Q: What chemical problem does this site pose?

A: The target is a DUF6933 domain-containing protein from Opitutae, possibly just one domain of it. The site is largely helical and mixes greasy side chains with charged ones, so a binder has to cover the former without burying the latter unpaired. Every structure here is computed, and each change in binding reflects a prediction about the interface, not a measurement.

Q: The target sequence is: MLTLRPTKTLARRLGIELPVTPPLVTNRVADWCAHEFRAQRFKYLIFFNTATLYPFVTSARGVTDEHSLIAQFENAARLNLEGTLAASHYRRWIAPELGAVQWAAIPDRSIIGSMNDLVSMAKVYLERPGDSAITASRLIAEAPMGLLGMNSPDRAFLTLRGPVPGGA

The starting binder, a nanobody, is: QVQLVESGGGLVQPGGRLRLSCAASGFTFSKNALQWYRQSPGTERELVAAIFAVGGRTDYGDSVKGRFTISRDNAKTTVYLEMNSLKPEDTATYYCSAVNMFDSYWGRGTQVTVSS

Co-folded model of the target and the binder:
């Protein structure tokens, strides 16, 4: 099951109800926060892995409801992980979970603080001529993060494990 | 009220140096990424340098790497740009900027002219 954690502002805009009870998460590779922001004259989304802060920056164009948010997550995850060392994480632990989504709130203030850093970097990189959202995502993924003990999101994501298939 | 006020621009010969300052007020300085942008007439605004809140990480435009240095003083709420080995191509209006997840702030700019 995919867990998506939009900010209250994003959830309100999309008509998504966030439950008050924290969800049971069995697959941390499929647990992602989401926020909408502006850079230049365009709206963007950032999805980031709750455990590792691994980011997918993508266009917010056409994202108007929960179904289009999920579709945009799927597209951003595939495009950002394709051709990286984490491509197998998508196939093993993200793609199988896309058929069922649970909604949740962002769990604590330390993640909100880290989101501020991720979004600030995205805004800076998207202002550079020639930088794509994918390029911005990969540059952000390399940055040392205090919440990770100065490890980077890309390194942390590579070590993150999902459930063992066929687990007994 | 948010204010970003650039200073230290001027006329300088090729090979010279300048130090730009940007004094900030009206927001939590230490939680913002700070940047310098520049724009020449008829061109798009370009990133010159950035300094992030996280770990003091910096980034630079390709054309200024090794010549320019960005720094910040959180106690003085000021961001600096040290510009060395200046070239005529560096002639532009230089803008200070600050960003966080909610807001983006811009200064009014200071002119730098590099002329032989």
């Amino acid at each position: 099951m995919l867990t998506l954690r939009p900010t209250k502002t994003l959830a309100r805009r999309l008509g998504i109800e966030l439950p008050v009870t924290p969800p049971l998460v069995t697959n941390r590779v499929a647990d992602w926060c989401a926020h909408e922001f502006r850079a230049q004259r365009f709206k963007y989304l950032i999805f980031f892995n709750t455990a590792t802060l691994y980011p997918f920056v993508t266009s917010a164009r056409g994202v108007t409801d929960e179904h289009s948010l999920i579709a945009q997550f799927e597209n951003a995850a595939r495009l950002n992980l394709e051709g990286t060392l984490a491509a197998s994480h998508y196939r093993r632990w993200i793609a199988p979970e896309l058929g069922a989504v649970q909604w949740a709130a962002i769990p604590d203030r330390s993640i909100i603080g880290s989101m501020n850093d991720l979004v600030s970097m995205a805004k800076v990189y998207l202002e550079r001529p020639g930088d794509s959202a994918i390029t911005a995502s990969r540059l952000i993924a390399e940055a040392p993060m205090g919440l990770l003990g100065m490890n980077s999101p890309d390194r942390a994501f590579l070590t993150l494990r999902g459930p063992v298939p066929g687990g007994a | 009220q948010v204010q970003l006020v650039e200073s230290g621009g001027g006329l300088v010969q090729p090979g010279g140096r300048l130090r730009l300052s940007c004094a900030a007020s009206g927001f939590t300085f230490s939680k913002n990424a700070l940047q310098w942008y520049r724009q020449s007439p008829g061109t798009e605004r370009e990133l010159v340098a950035a300094i992030f809140a996280v770990g003091g990480r910096t980034d630079y435009g390709d054309s200024v790497k090794g010549r320019f240095t960005i720094s910040r003083d959180n106690a003085k709420t000021t961001v600096y740009l040290e510009m060395n080995s200046l070239k005529p191509e560096d002639t532009a209006t230089y803008y200070c900027s600050a960003v966080n997840m909610f807001d983006s702030y811009w200064g009014r700019g200071t002119q730098v002219t590099v002329s032989s």

How do they meet?

A: With each chain numbered sequentially rather than by an antibody scheme, the binder's Phe52 in CDR2 rests on target Met121, Val124 and Tyr125. In CDR3, Met101 lies against target His35, Met115, Asn116 and Val119, while Val99 and Asn100 make backbone hydrogen bonds to target Ser120 and Lys123. All edits are to the binder's parent sequence, the best so far.

Q: What does arginine 57 to phenylalanine do?

A: The model finds it more likely to bind, so it becomes the parent sequence. This CDR2 position gives up a hydrogen bond to target Tyr125 but now covers Pro144 as well as Ala143, a loop patch that probably suits a nonpolar partner. Framework Arg45 also gains a salt bridge to target Glu127.

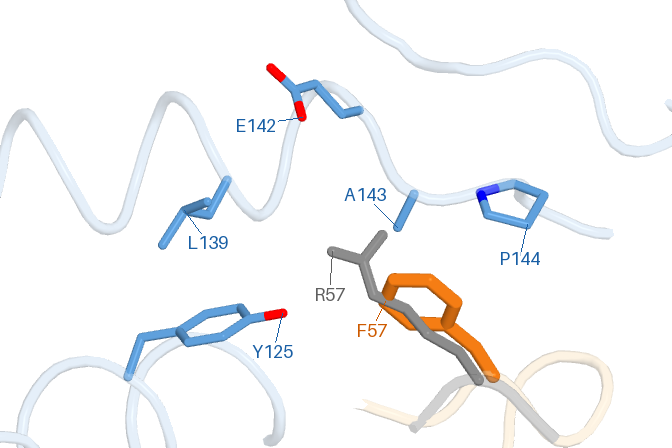
Arginine 57 to phenylalanine near Tyr125, Ala143 and Pro144, with the old side chain gray, the new orange and target residues blue. Each close-up shows one of several predicted models, with close polar atoms joined by dashes; the text goes by what most predictions agree on, which may be fewer bonds.

Q: And asparagine 100 to tyrosine with serine 104 to valine?

A: Binding becomes far less likely, by the model. In CDR3, Asn100 has a backbone hydrogen bond to target Lys123, which Ser104 grazes. The variant cannot be placed reliably, so its contacts offer no explanation.

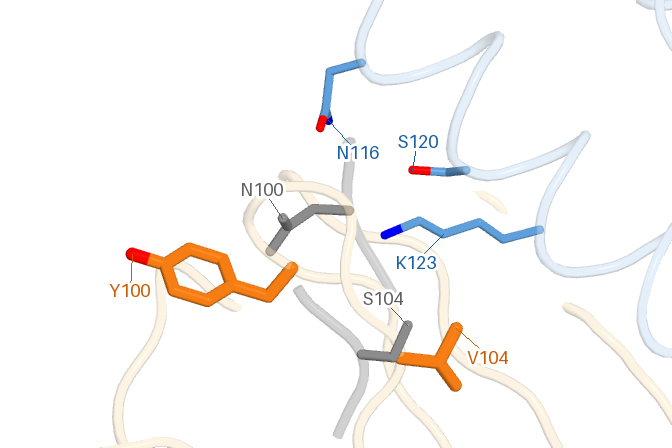
Asparagine 100 to tyrosine and serine 104 to valine, laid onto the parent's pose near target Asn116, Ser120 and Lys123.

Q: What about aspartate 103 to tryptophan with serine 104 to glutamate?

A: This design is predicted to be much less likely to bind. Asp103 also makes a backbone hydrogen bond to target Lys123. A bulky ring might disturb that part of CDR3, but with no trustworthy pose, either edit could be responsible.

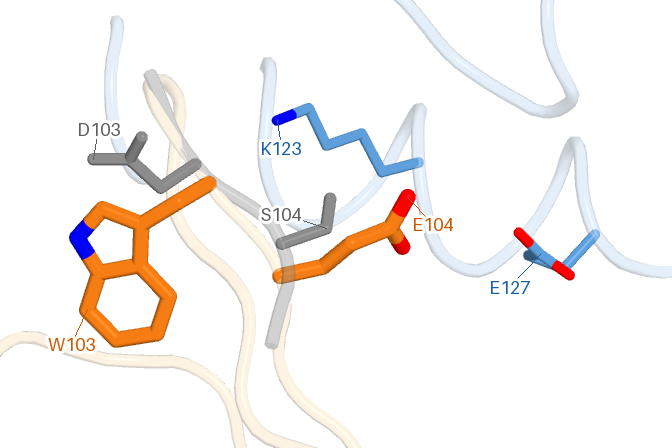
Aspartate 103 to tryptophan and serine 104 to glutamate beside target Lys123 and Glu127.

Q: Phenylalanine 52 to leucine with asparagine 100 to leucine?

A: The model rates it far less likely to bind. The edits alter both the ring on target Met121 and Val124 and a residue bonded to Lys123, and no dependable arrangement emerges.

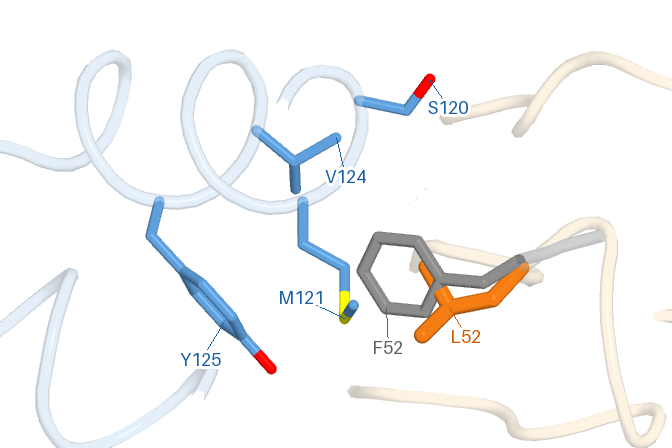
Phenylalanine 52 to leucine, laid onto the parent's pose near target Met121, Val124 and Tyr125.

Q: How do glutamine 35 to valine and glycine 55 to valine fare?

A: Together they make binding more likely, by the model, and both enter the parent sequence. Position 35 in CDR1 draws back from target Val124, while position 55 in CDR2 goes from brushing Met150 to resting against it. The added nonpolar contact may help, as may removing an amide beside a valine; the two are not separated.

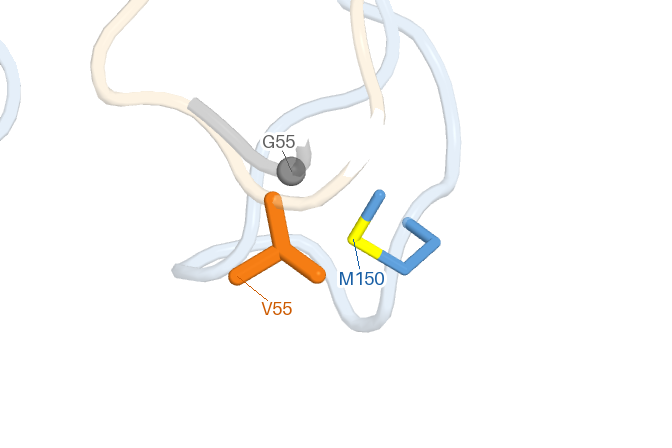
Glycine 55 to valine beside target Met150.

Q: Phenylalanine 102 to aspartate?

A: It is about as likely to bind, by the model, and is not kept. Either side chain only skims target Lys123, so this CDR3 position appears peripheral.

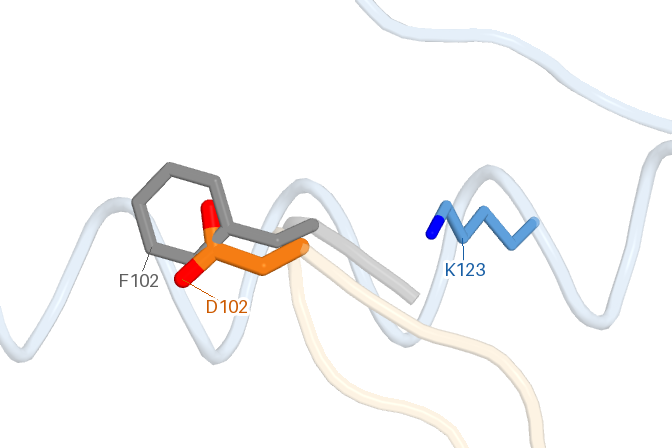
Phenylalanine 102 to aspartate near target Lys123.

Q: What follows from alanine 50 to lysine with aspartate 59 to arginine?

A: The predicted likelihood of binding falls sharply. In the parent's CDR2, Ala50 sits just off target Val124 and Asp59 hydrogen-bonds to Tyr125. Two long positive side chains near target Arg128 could crowd or repel, though the pose is too uncertain to say.

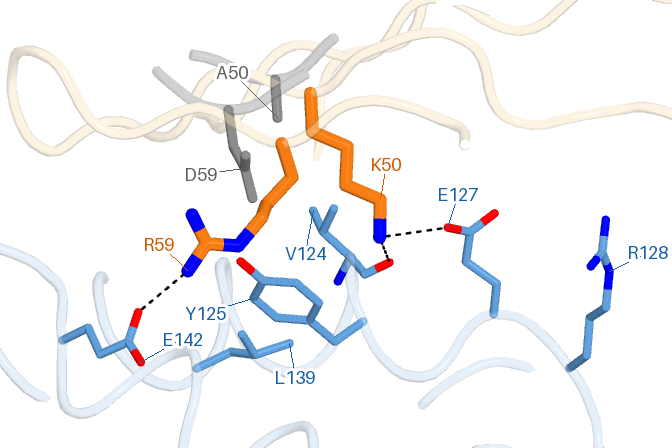
Alanine 50 to lysine and aspartate 59 to arginine near target Val124, Tyr125 and Arg128.

Q: And alanine 50 to asparagine with phenylalanine 52 to serine?

A: That pair is less likely to bind, by the model. Asn50 reaches target Val124, but Ser52 abandons the ring's contacts with Ser120, Met121 and Val124, merely grazing Asp117. Binder Val99 also loses its hydrogen bond to target Ser120. Poorer coverage of the helix is a plausible cause.

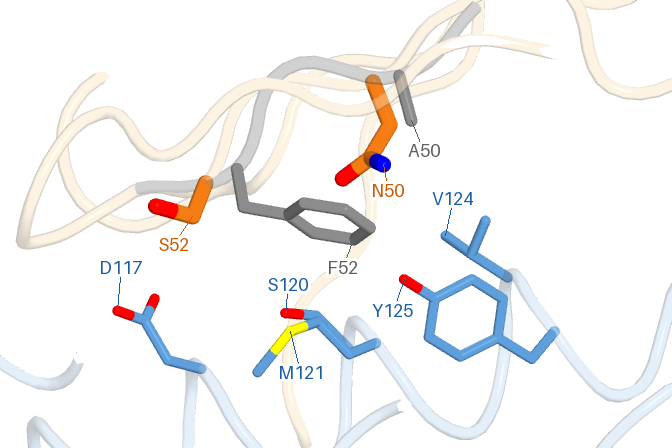
Alanine 50 to asparagine and phenylalanine 52 to serine near target Ser120, Met121 and Val124.

Q: Valine 99 to glycine with serine 104 to alanine?

A: By the model, binding is much less likely. Gly99 keeps the backbone bond to target Ser120 but has no side chain to lay against Ser120 and Lys123, and Ala104 makes no lasting contact. Binder Lys31 loses its bond to target Asn116. New contacts elsewhere seem not to compensate, perhaps because glycine loosens CDR3.

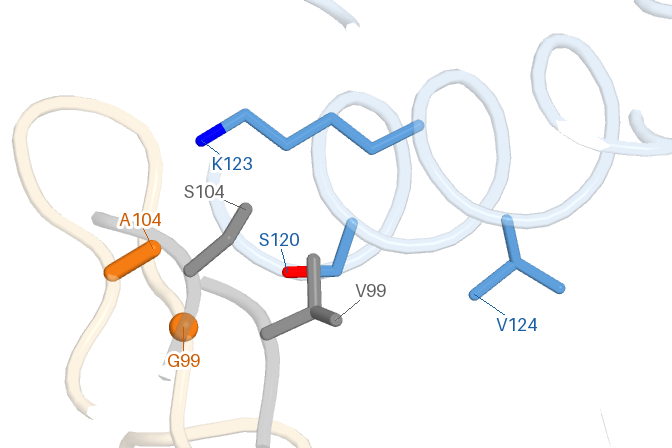
Valine 99 to glycine and serine 104 to alanine near target Ser120, Lys123 and Val124.

Q: What does phenylalanine 52 to leucine do alone?

A: It leaves the nanobody less likely to bind, by the model. Leucine retains target Met121 but loses Ser120 and Val124. Being greasy is apparently not enough without the ring's breadth.

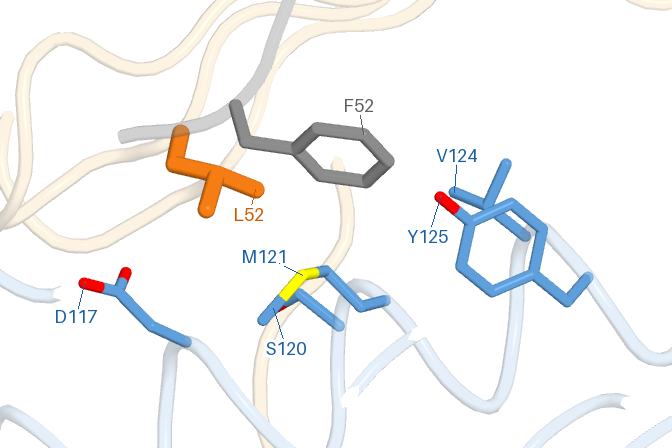
Phenylalanine 52 to leucine beside target Ser120, Met121 and Val124.

Q: Valine 54 to glutamate with phenylalanine 57 to methionine?

A: The model sees little change in the likelihood of binding, so the parent sequence stands. In CDR2, Glu54 adds contact with target Gly113 and a backbone bond to Asp117, while Met57 keeps Ala143 and Pro144 and adds Met121. Putting two acids together may offset those gains.

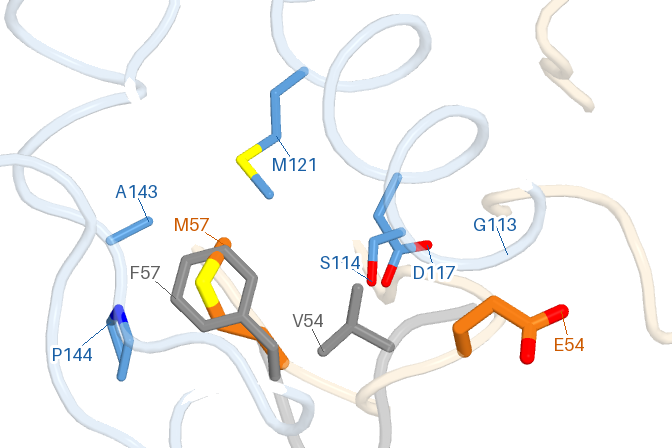
Valine 54 to glutamate and phenylalanine 57 to methionine, with the parent laid onto the new pose, near target Gly113, Asp117, Met121 and Pro144.

Q: And phenylalanine 57 to methionine with serine 104 to asparagine?

A: This design is more likely to bind, by the model, and becomes the parent sequence. Met57 covers target Ala143 and Pro144 as the ring does. Asn104, longer than serine, hydrogen-bonds to target Lys123, and binder Phe52 gains contact with target Tyr125. The new bond is an appealing explanation, but neither edit appears alone.

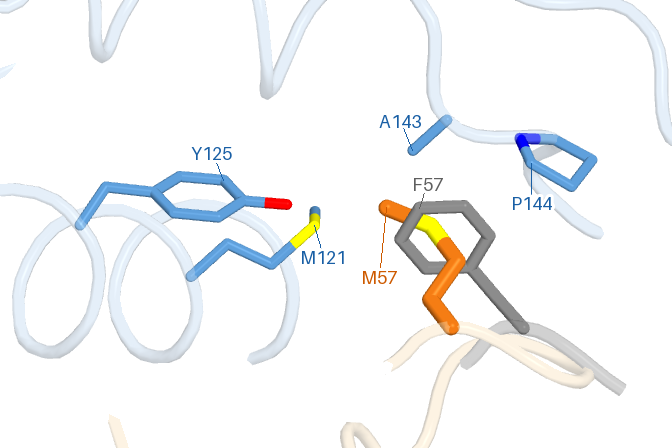
Phenylalanine 57 to methionine near target Met121, Ala143 and Pro144.

Q: Phenylalanine 52 to tyrosine with asparagine 104 to valine?

A: The modelled chance of binding drops steeply. Valine cannot make the side-chain hydrogen bond to target Lys123, and Tyr52 trades target Tyr125 for Ser120. Framework Asp62 also loses its salt bridge to target Arg128. Either edit could contribute.

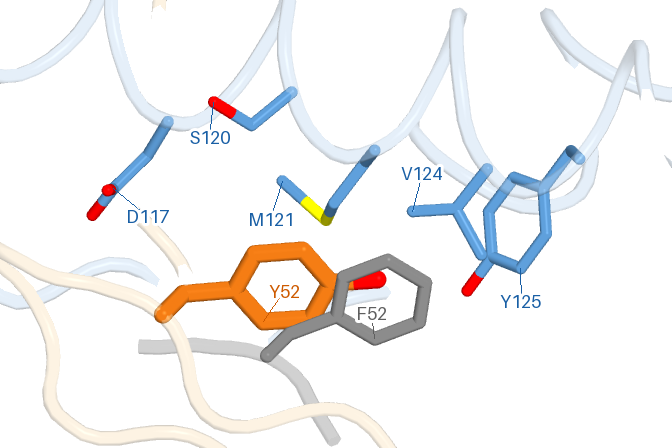
Phenylalanine 52 to tyrosine near target Ser120, Met121, Val124 and Tyr125.

Q: What about alanine 50 to leucine with asparagine 104 to isoleucine?

A: These make binding far less likely, by the model. Ile104 touches target Lys123 without the hydrogen bond. Leu50, though larger, has less contact with target Val124, and binder Phe52 loses Val124 and Tyr125, which suggests that leucine pushes the surfaces apart.

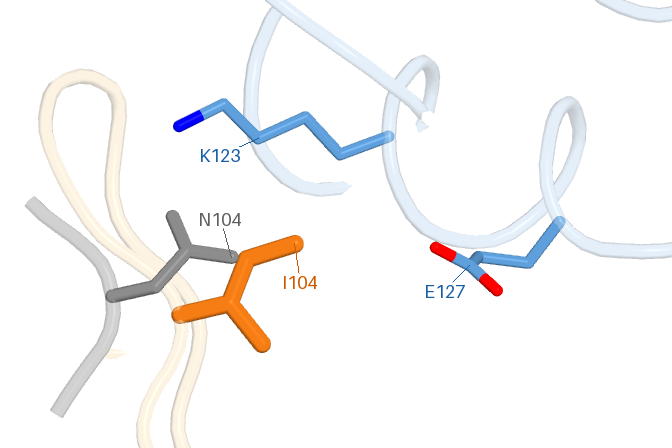
Asparagine 104 to isoleucine near target Lys123 and Glu127.

Q: Alanine 33 to phenylalanine?

A: The model makes it much less likely to bind. In CDR1, alanine just reaches target Ser120, whereas the ring presses on Asp117, Ser120 and Met121. Binder Val99 loses its bond to target Ser120, and Asp62 its bridge to Arg128. The ring probably acts as a wedge, gaining contacts at its neighbors' expense.

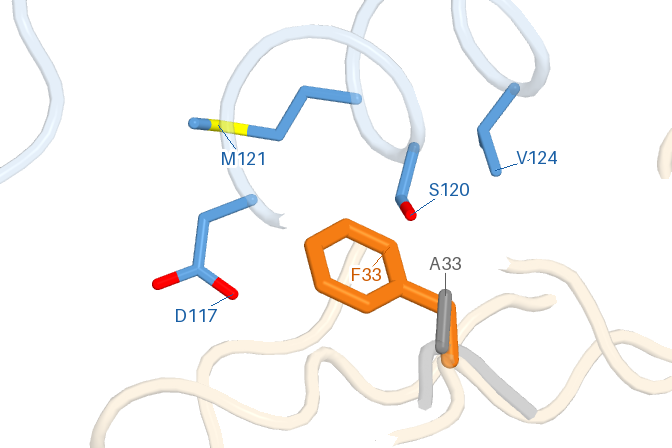
Alanine 33 to phenylalanine beside target Asp117, Ser120 and Met121.

Q: Aspartate 59 to isoleucine with phenylalanine 102 to isoleucine?

A: The predicted likelihood of binding is essentially unchanged, and neither edit is kept. Ile59 lies against target Val124 and Tyr125, while the salt bridges from binder Asp59 and Asp62 to target Arg128 disappear. Ile102 stays marginal. Nonpolar contact may stand in for charge pairing here.

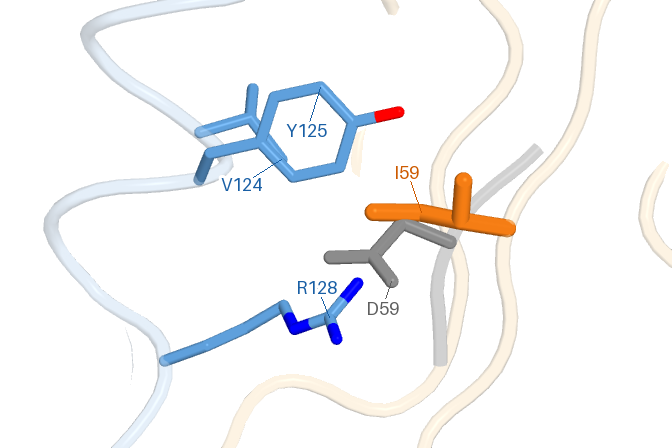
Aspartate 59 to isoleucine near target Val124, Tyr125 and Arg128.

Q: Phenylalanine 52 to tyrosine with asparagine 100 to serine?

A: It is far less likely to bind, by the model. Ser100 preserves the backbone bond to target Lys123, but Tyr52 shifts from Val124 and Tyr125 toward Ser120, and both salt bridges to Arg128 vanish. The hydroxyl may fit poorly, though the serine edit could also matter.

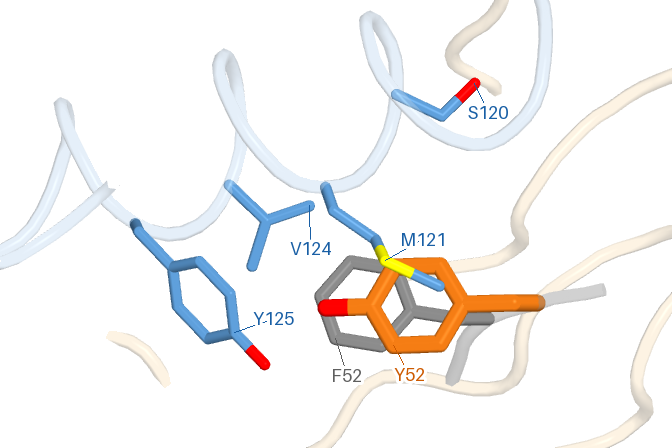
Phenylalanine 52 to tyrosine beside target Ser120, Met121, Val124 and Tyr125.

Q: Which design is best overall?

A: The one with Val35, Val55, Met57 and Asn104. Its interface is confidently predicted, and by the model it is far more likely to bind than the start. Its sequence is: QVQLVESGGGLVQPGGRLRLSCAASGFTFSKNALVWYRQSPGTERELVAAIFAVVGMTDYGDSVKGRFTISRDNAKTTVYLEMNSLKPEDTATYYCSAVNMFDNYWGRGTQVTVSS

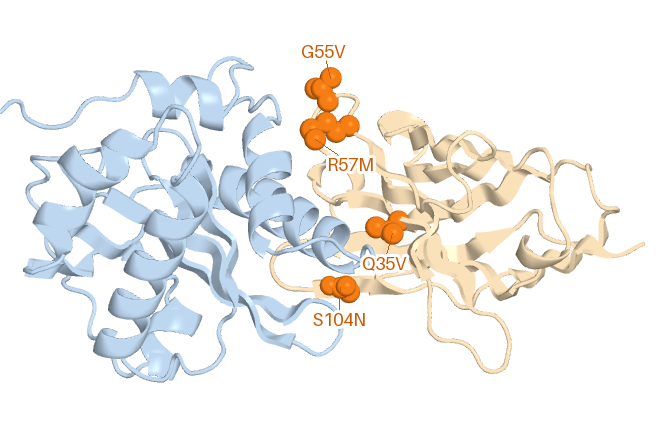
The final complex, target pale blue and binder pale orange, with side chains that differ from the start as orange spheres.

Q: What does this target want from a binder?

A: The predictions favor phenylalanine at binder position 52, across target Met121, Val124 and Tyr125, and a nonpolar side chain at 57, over Ala143 and Pro144. In CDR3 they favor keeping Val99 and Asn100 along the helix, with Asn104 hydrogen-bonding to target Lys123. Met101 stays against target His35, Met115 and Val119, though it is never varied. The valines at 35 and 55 are supported only as a pair. Position 102 is tolerant, and 59 seems to accept an acid or a nonpolar residue.

The predictions argue against bulk at 33 and against replacing Phe52. On the weaker evidence of paired edits, they also disfavor enlarging Ala50, putting a positive charge at 59 and making 104 nonpolar.